Designing a nanobody against a DUF6894 domain-containing protein

The nanobody covers a surface of a DUF6894 domain-containing protein from Methylobacteriaceae where a helix, bearing both hydrophobic side chains and glutamates, lies beside strands and acidic loops. All structures and binding effects described here are computed, not measured.

Target sequence: MPRYFFDTHDGEFHRDDEGSEQADFEAARKEAMIFLPEVARWEIPKDGDHRSFSVFVRDESGAIVYTGTLTYSGLRLTSAG

Starting nanobody: QVQLVESGGGMVQPGGSLRLSCAASGFTSNIGFMSWVRRAPGKGPEWVSTINQSRGRTYYADSVKGRFTISRDNAKNTLYLQMNSLKPEDTALYYCARYGVGTDDPDAYYYWGQGTQVTVSS

Co-folded model of the target and the binder:
């Protein structure tokens, strides 16, 4: 199985030096897509109205082959009437 | 094959300590979150603790803060729960749980083990 590395940013950058075996690129992409809403679920309620979360998927050559970003922006609104 | 296996449960006196382990296999990555959940006799599931596997940030239910510590060994793919100052109300079946994609069922997104029993007897 090919090995992919998932570097993440959730307010701090974390390099994945261990990696994990994935069936193919689409499996690695799906893992990145699942990570983003999960980190948002835990982090957005703690830390206010502006958060950004990123994942960078690297292959065995070190090349970034997929990136995802999820951004939350909230704003309190006052009704004009 | 996706598998979560809990161990380390047992009987202990009030004020005692136990360390639970959860061996995980068959998952496609180690970047997600892992949790401990418990079910006391006659009650529904109660969330206990969660860890962000990628950087080790931890979250605890108020009922266990200061007494329980969640940790993970990424090299061994093993989740731990150190339980100190145990009380009778901590008596429960303890499960580890993980949200993520398994290698043998890409449509399954939530996984549980069979649980390990903790009994705190006065």
């Amino acid at each position: 199985m090919p090995r992919y590395f998932f570097d993440t940013h959730d307010g701090e950058f974390h390099r994945d030096d261990e990696g994990s075996e994935q069936a193919d690129f689409e499996a690695a992409r799906k893992e990145a897509m699942i990570f983003l809403p999960e980190v948002a679920r835990w982090e957005i309620p703690k830390d206010g109205d502006h958060r950004s979360f990123s994942v960078f998927v690297r292959d065995e050559s070190g090349a970034i082959v997929y990136t995802g970003t999820l951004t939350y922006s909230g704003l309190r609104l006052t009704s004009a009437g | 094959q996706v598998q979560l296996v809990e161990s380390g449960g047992g009987m202990v006196q009030p004020g005692g300590s136990l360390r639970l382990s959860c061996a995980a296999s068959g998952f496609t990555s180690n970047i997600g979150f892992m949790s401990w959940v418990r079910r006391a006799p006659g009650k529904g599931p109660e969330w206990v603790s969660t860890i962000n596997q990628s950087r080790g940030r931890t979250y605890y239910a108020d009922s266990v803060k200061g007494r329980f510590t969640i940790s993970r060994d990424n090299a061994k793919n093993t989740l731990y729960l150190q339980m100190n100052s145990l009380k009778p109300e901590d008596t429960a079946l303890y499960y580890c749980a993980r949200y993520g994609v398994g290698t043998d069922d890409p449509d399954a997104y939530y996984y549980w083990g069979q649980g390990t029993q903790v009994t705190v007897s006065s």

Numbering is sequential along each chain, not by an antibody scheme. Initially, binder Ile31 rests against target Phe6 and Phe35, while binder Phe33, Trp47, Thr50 and Tyr59 gather around target Trp42. Each trial modifies the best design so far, called the parent sequence, and is compared with it.

1. Problem: Is predicted binding diminished by p.Thr28His, p.Asn30Tyr and p.Thr50Tyr? Solution: Yes, diminished. In the parent, CDR1 Thr28 hydrogen-bonds to target Ser20, Gln22 and Glu31, binder Asn30 grazes target Glu18, and CDR2 Thr50 meets target Trp42. Three bulky rings may crowd these sites, but the variant cannot be placed reliably.

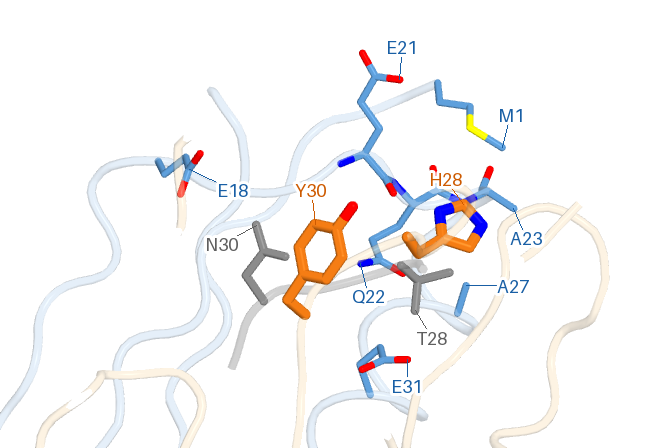
Changes p.Thr28His and p.Asn30Tyr are overlaid on the parent pose, with old side chains gray, new ones orange, and target residues, including Glu18, Gln22 and Glu31, blue. These views use one predicted model apiece and draw its polar contacts as dashes; only those that persist from model to model count as bonds in the text.

2. Problem: Tag the prediction for p.Gly32Ala, p.Ser54Asn and p.Tyr109Arg as better, worse or tie. Solution: Tie, so the parent sequence stays. Binder position 54 loses its backbone hydrogen bond to target His14, CDR3 position 109 leaves target Ile34, and binder Ala32 makes no lasting contact. The lost contacts appear dispensable.

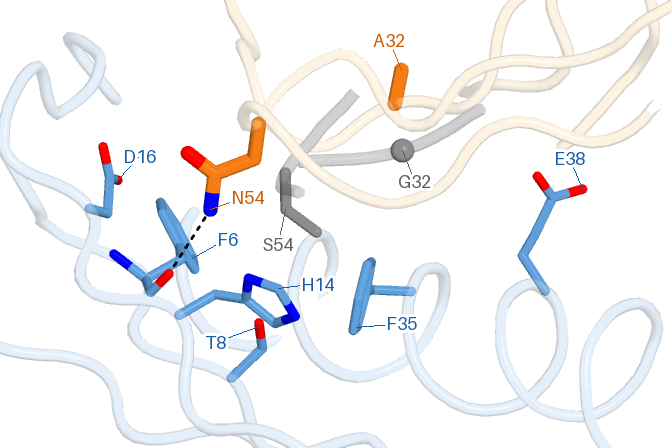
Changes p.Ser54Asn and p.Gly32Ala appear with target His14, Asp16 and Glu38.

3. Problem: How does the variant with p.Ile31Tyr and p.Tyr59Lys compare with the parent sequence in predicted affinity? Solution: It falls short. Its pose is uncertain. Tyrosine may be too large beside target Phe6 and Phe35, and lysine may poorly replace a ring that lies against target Trp42 and Lys46.

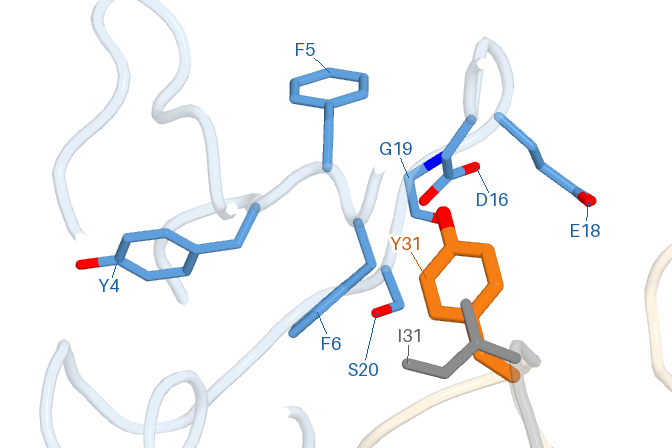
Change p.Ile31Tyr is overlaid on the parent pose near target Phe6, Asp16 and Ser20.

4. Problem: Assess whether p.Arg57Gln, p.Tyr59Glu and p.Pro106Gln together gain or lose affinity. Solution: They are expected to lose it. The CDR2 changes remove a salt-bridge partner of target Glu43 and put an acid nearby, plausibly causing repulsion, though no dependable pose confirms this. Binder Pro106 only brushes target Lys30 in the parent.

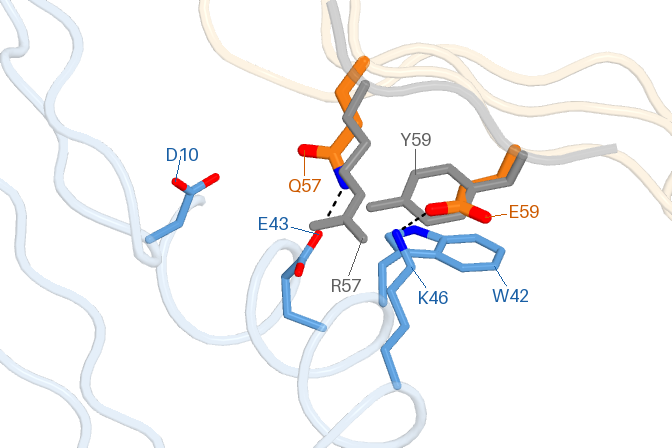
Changes p.Tyr59Glu and p.Arg57Gln appear with target Trp42, Glu43 and Lys46.

5. Problem: Give a verdict on p.Asn30Thr with p.Arg57Lys: tighter, looser or the same? Solution: Predicted tighter, and both carry forward. Where asparagine hardly reaches the target, binder Thr30 hydrogen-bonds to target Asp16 and Ser20 and packs against Glu18. Binder Lys57 keeps the salt bridge to target Glu43, so threonine seems the likelier contributor. Target Glu31 also trades hydrogen bonds with binder Thr28 and Ser29 for a salt bridge with binder Arg98.

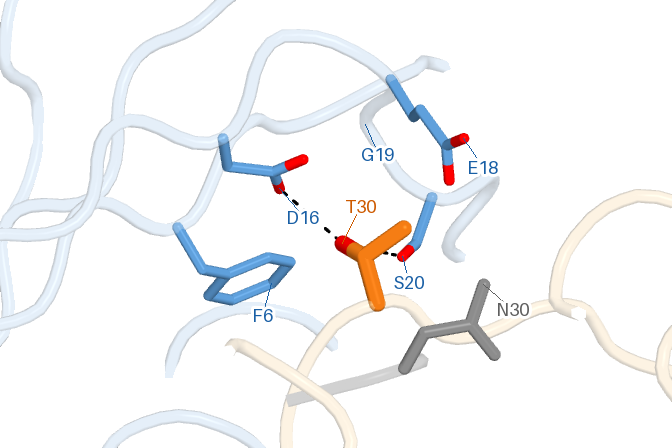
Change p.Asn30Thr appears with target Asp16, Glu18 and Ser20.

6. Problem: For p.Ile31Lys with p.Tyr59Trp, indicate the direction of any shift in predicted binding. Solution: Steeply downward. No reliable pose emerges. Binder Ile31 nestles against target Phe6, Thr8 and Phe35, where burying a charge is probably costly. Tryptophan also lacks the tyrosine hydroxyl suited to bonding with target Glu43.

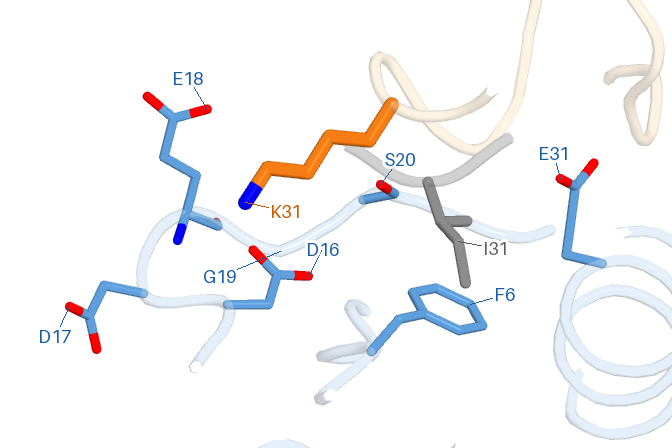
Change p.Ile31Lys is overlaid on the parent pose near target Phe6, Asp16 and Glu31.

7. Problem: Is modelled binding diminished by p.Gly32Ala, p.Ser54Asn and p.Tyr99Leu? Solution: No, it is enhanced, and all three are kept. Binder Asn54 now hydrogen-bonds to target Thr8 and packs against it and His14. Binder Ala32 and Leu99 make little or no contact. The first two changes also occur in trial 2's tie, so their companions or the different parent sequence probably matter.

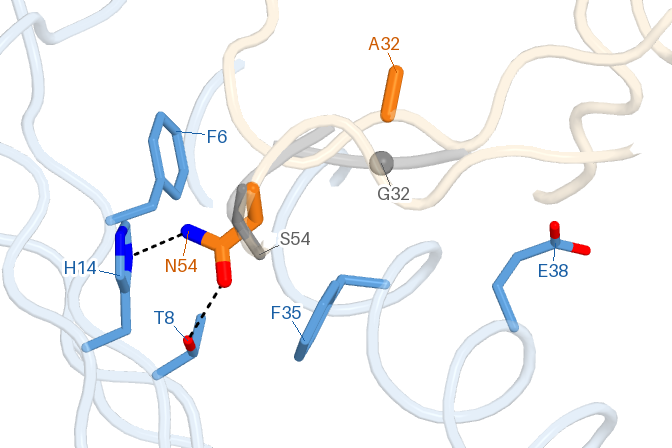
Changes p.Ser54Asn and p.Gly32Ala appear with target Thr8, His14 and Phe35.

8. Problem: Tag the prediction for p.Ser29Asn, p.Thr30Leu and p.Phe33Arg as better, worse or tie. Solution: Worse, by far. Placement is uncertain, but leucine cannot reproduce threonine's side-chain hydrogen bonds, and arginine puts a charge where binder Phe33 meets target Phe35, Glu38, Val39 and Trp42. Binder Ser29's bond to target Glu31, regained in trial 7, may also suffer.

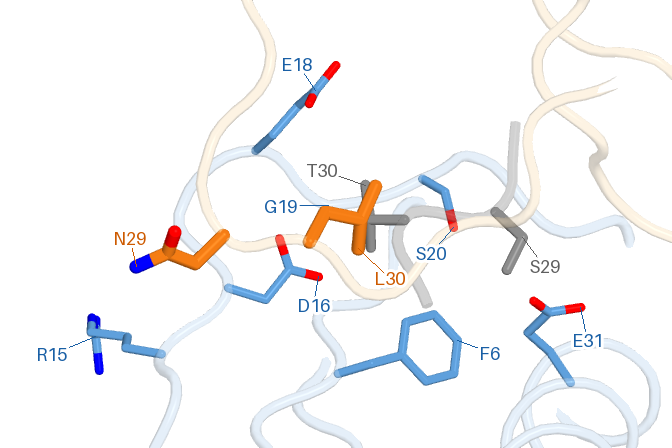
Changes p.Thr30Leu and p.Ser29Asn appear with target Asp16, Ser20 and Glu31.

9. Problem: How does predicted affinity with p.Asn54Ala, p.Pro106Gly and p.Tyr109Arg compare with the parent's? Solution: It matches closely, and the changes are not kept. Binder Ala54 retains only the backbone hydrogen bond to target His14, while binder Leu99 gains packing against target Ile34 and Glu38. Neither altered CDR3 position holds a steady contact before or after. Asparagine's side chain thus seems optional.

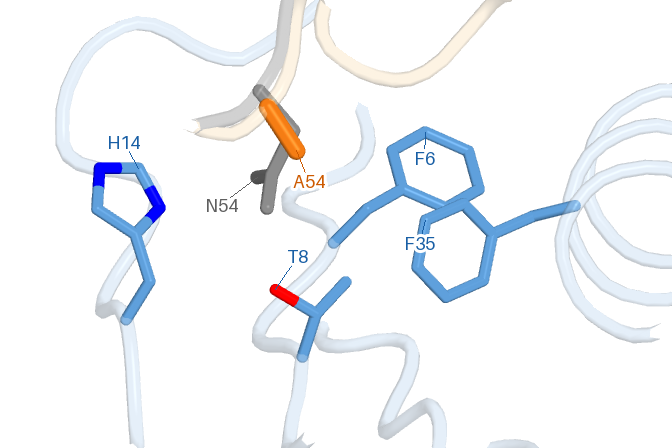
Change p.Asn54Ala appears with target Thr8 and His14.

10. Problem: Assess whether p.Ile31Leu, p.Phe33Tyr, p.Thr50Ser and p.Asn54Asp together gain or lose affinity. Solution: A large loss is predicted. The first three keep their packing partners, though perhaps with a poorer fit. Binder Asp54 brings negative charge near target Glu18, and salt bridges to target Glu12 and Glu43 disappear, suggesting an electrostatic cost.

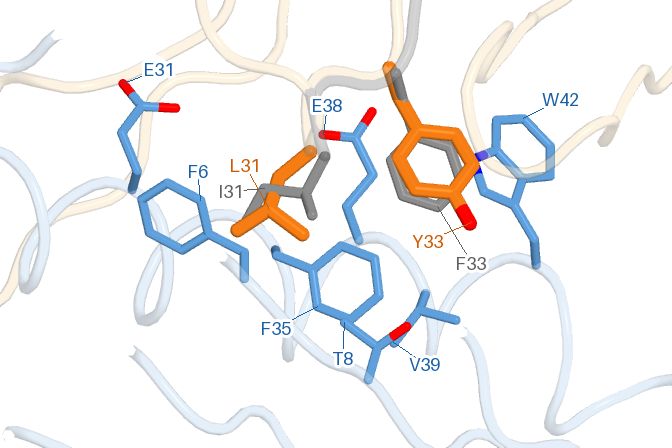
Changes p.Phe33Tyr and p.Ile31Leu appear with target Phe6, Phe35 and Trp42.

11. Problem: Give a verdict on p.Asn54Ala, p.Thr103Pro, p.Tyr109Arg and p.Tyr110Asp: tighter, looser or the same? Solution: Predicted tighter, and all four carry forward. Binder Ala54 merely grazes target His14, but neighbouring binder Arg55 now lies against target Phe35, Val39 and Glu43. Comparison with trial 9 points toward binder Pro103 or Asp110, although no altered CDR3 residue steadily touches the target, so direct contacts cannot explain their role.

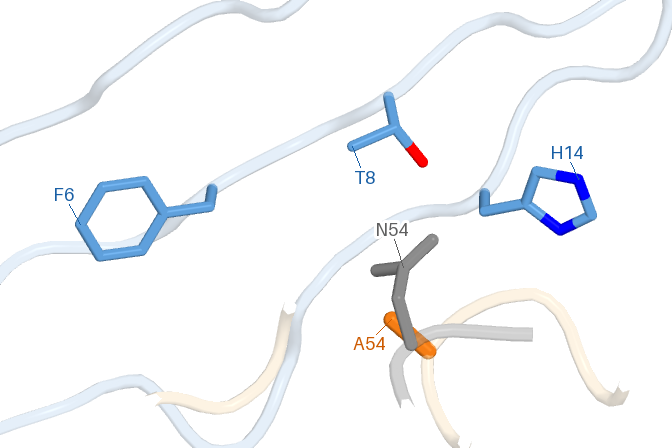
Change p.Asn54Ala appears with target Phe6, Thr8 and His14.

12. Problem: Which way, if any, does computed binding move with p.Thr30Ser, p.Ile31Leu and p.Ala54Phe? Solution: Sharply downward. Binder Ser30 bonds to target Ser20 and Glu31 but abandons Asp16, Glu18 and Gly19, suggesting that threonine's methyl helps seat it against that loop. Binder Leu31 keeps its aromatic partners and binder Phe54 reaches target Thr8, yet either could share the blame.

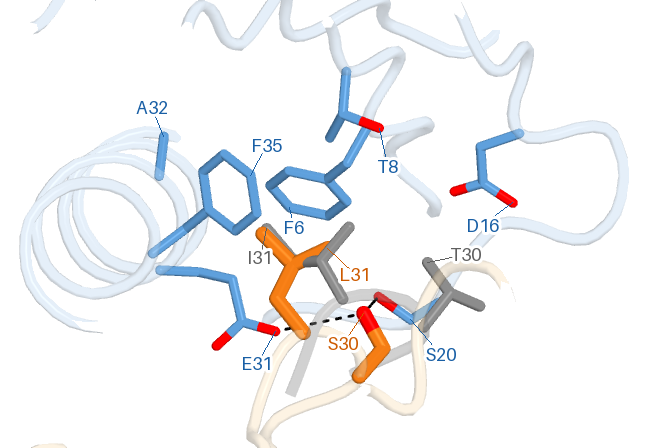
Changes p.Thr30Ser and p.Ile31Leu appear with target Asp16, Ser20, Glu31 and Phe35.

13. Problem: Is predicted binding diminished by p.Thr30Lys, p.Asn52Asp and p.Ala54Ser? Solution: Yes, greatly. Binder Lys30 forms a salt bridge with target Glu18, apparently a poor trade for threonine's hydrogen bonds and packing. Binder Asp52 brings a charge near hydrophobic target Phe35 and Val39, while binder Ser54 makes only glancing contacts.

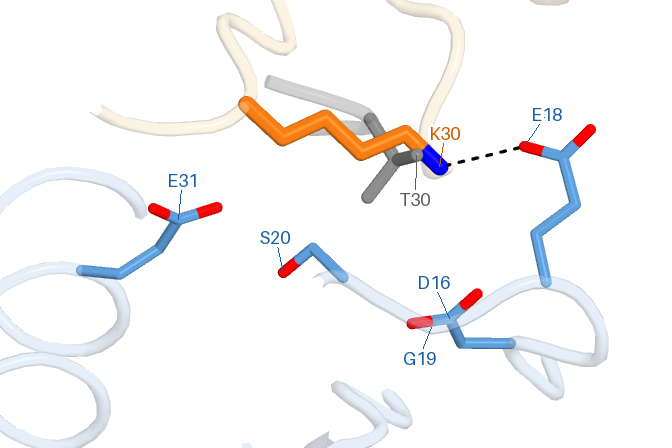
Change p.Thr30Lys appears with target Asp16, Glu18 and Ser20, the old binder overlaid on the new pose.

14. Problem: Tag the prediction for p.Arg55Lys with p.Leu99Trp as better, worse or tie. Solution: Worse. Binder Lys55 pairs with target Asp10 and Glu12 but leaves Phe35, Val39 and Glu43, and the lost hydrophobic packing may be the cost. Binder Trp99, for all its size, only skims target Ile34 and Glu38.

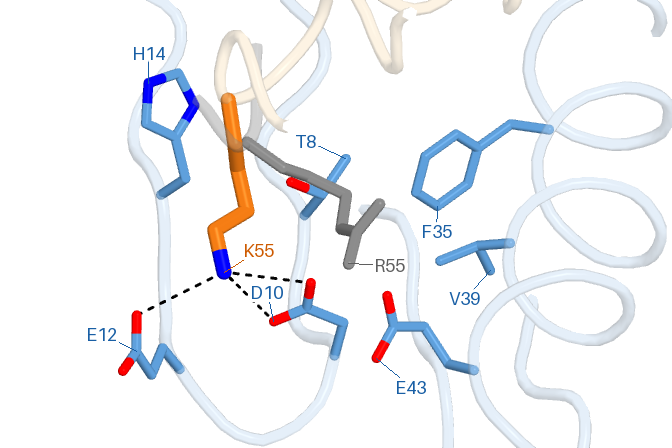
Change p.Arg55Lys appears with target Asp10, Glu12, Phe35 and Val39.

15. Problem: How does modelled affinity with p.Thr28Val, p.Phe33Leu and p.Tyr59Asp compare with the parent's? Solution: It falls far short. Binder Val28 loses the hydrogen bonds to target Glu21 and Gln22, and binder Leu33 no longer reaches target Phe35 or Val39. Binder Asp59 gains a salt bridge to target Lys46 but surrenders Trp42 and Glu43. Any of these losses could contribute.

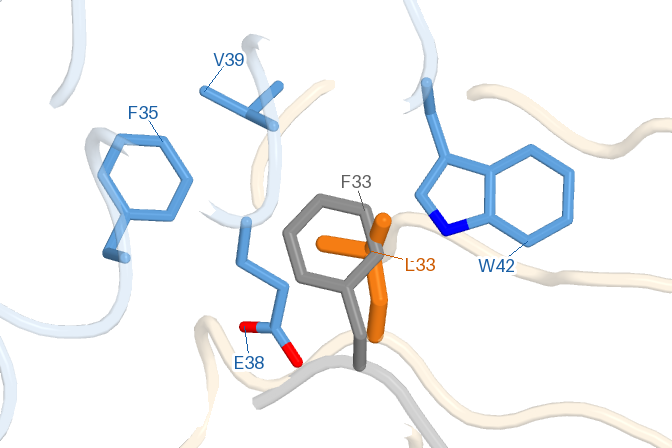
Change p.Phe33Leu appears with target Phe35, Glu38, Val39 and Trp42.

16. Problem: Assess whether p.Thr30Asn, p.Lys57Arg, p.Leu99Arg and p.Asp110Tyr together gain or lose affinity. Solution: A large loss is expected. Binder Asn30 bonds to target Asp16 and Gly19 but loses Ser20 and the loop packing, while binder Arg55 stops packing against the helix. These losses seem to outweigh binder Arg57's salt bridges to target Asp10 and Glu43 and binder Arg99's packing against target Ile34 and Glu38. Binder position 110 still lacks steady contact.

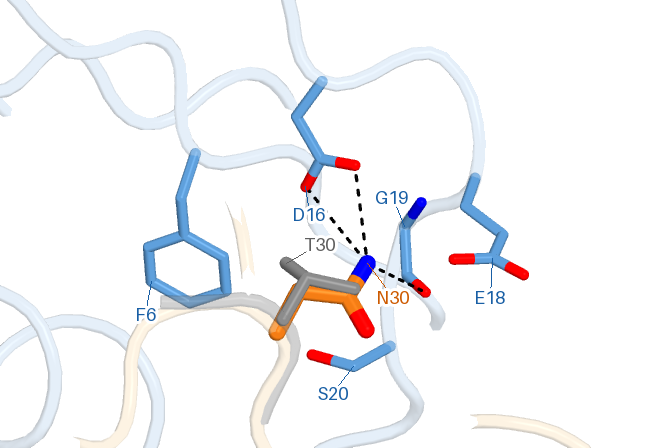
Change p.Thr30Asn appears with target Asp16, Gly19 and Ser20.

17. Problem: Give a verdict on p.Ser29Asp with p.Asn52Val: tighter, looser or the same? Solution: Predicted much looser. Binder Ser29 hydrogen-bonds to target Glu31, which would probably repel aspartate. Binder Asn52 only brushes target Phe35 but might shape CDR2. Without a trustworthy pose, both explanations remain tentative.

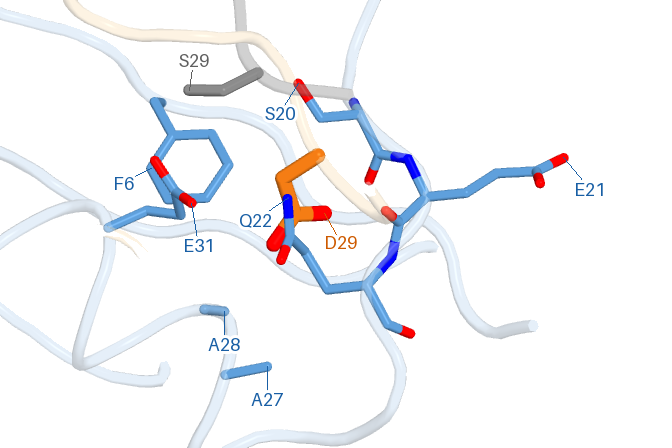
Change p.Ser29Asp is overlaid on the parent pose near target Ser20, Gln22 and Glu31.

18. Problem: For p.Arg55Leu with p.Asp105Thr, indicate the direction of any shift in predicted binding. Solution: Upward, and both are kept. Binder Leu55 gives up arginine's salt bridges but still packs against target Asp10, His14, Phe35 and Val39, while binder Lys57 takes over the pairing with target Glu43. Binder position 105 loses its salt bridge to target Lys30. As in trial 14, packing at binder position 55 seems to matter more than charge.

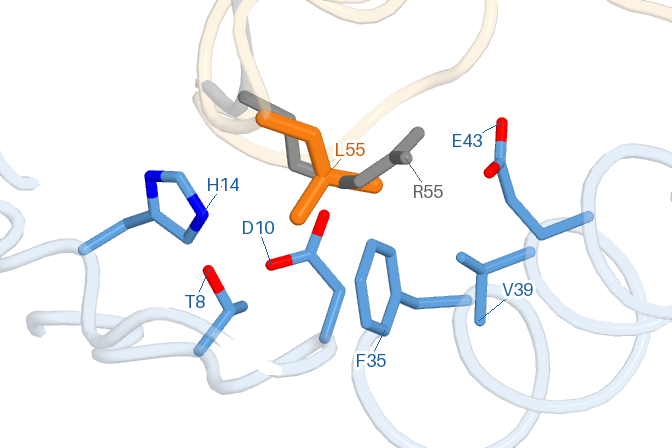
Change p.Arg55Leu appears with target Asp10, His14, Phe35 and Val39.

Trial 18 gives the best design overall, with a confidently modelled interface and predicted binding far better than the starting nanobody's.

Final sequence: QVQLVESGGGMVQPGGSLRLSCAASGFTSTIAFMSWVRRAPGKGPEWVSTINQALGKTYYADSVKGRFTISRDNAKNTLYLQMNSLKPEDTALYYCARLGVGPDTPDARDYWGQGTQVTVSS

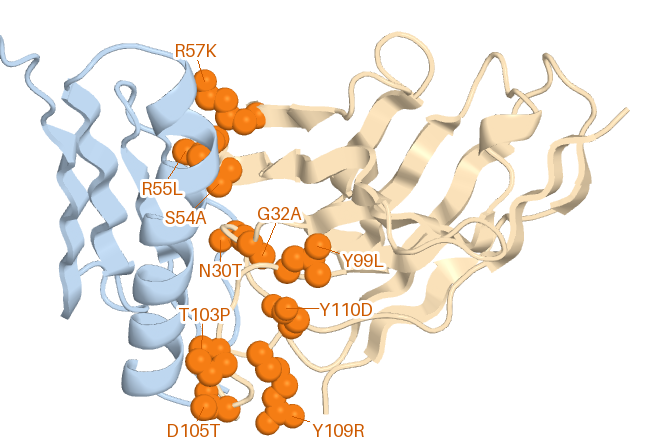
The final complex shows the target in pale blue and the binder in pale orange, with side chains that differ from the start as orange spheres.

The predictions favor a hydrophobic centre supplied mainly by CDR1 and CDR2. Binder Ile31 fits target Phe6 and Phe35, binder Phe33 and Leu55 cover target Phe35 and Val39, and binder Trp47, Thr50 and aromatic Tyr59 flank target Trp42. CDR3 adds Val101 against target Ile34.

Around this centre they favor small hydroxyl side chains: binder Thr28 at the backbone of target Glu21, binder Ser29 at target Glu31, and especially binder Thr30 at target Asp16 and Ser20. Positive binder Lys57 and Arg98 complement target Glu43 and Glu31, and alanine suffices at binder position 54, whose backbone bonds to target His14.

Because changes always come in groups, individual effects remain inferences. With that caution, the predictions disfavor replacing binder Thr30, Ile31, Phe33 or Tyr59, even conservatively, placing acids at binder positions 29, 52, 54 or 59, and trading close packing for a salt bridge.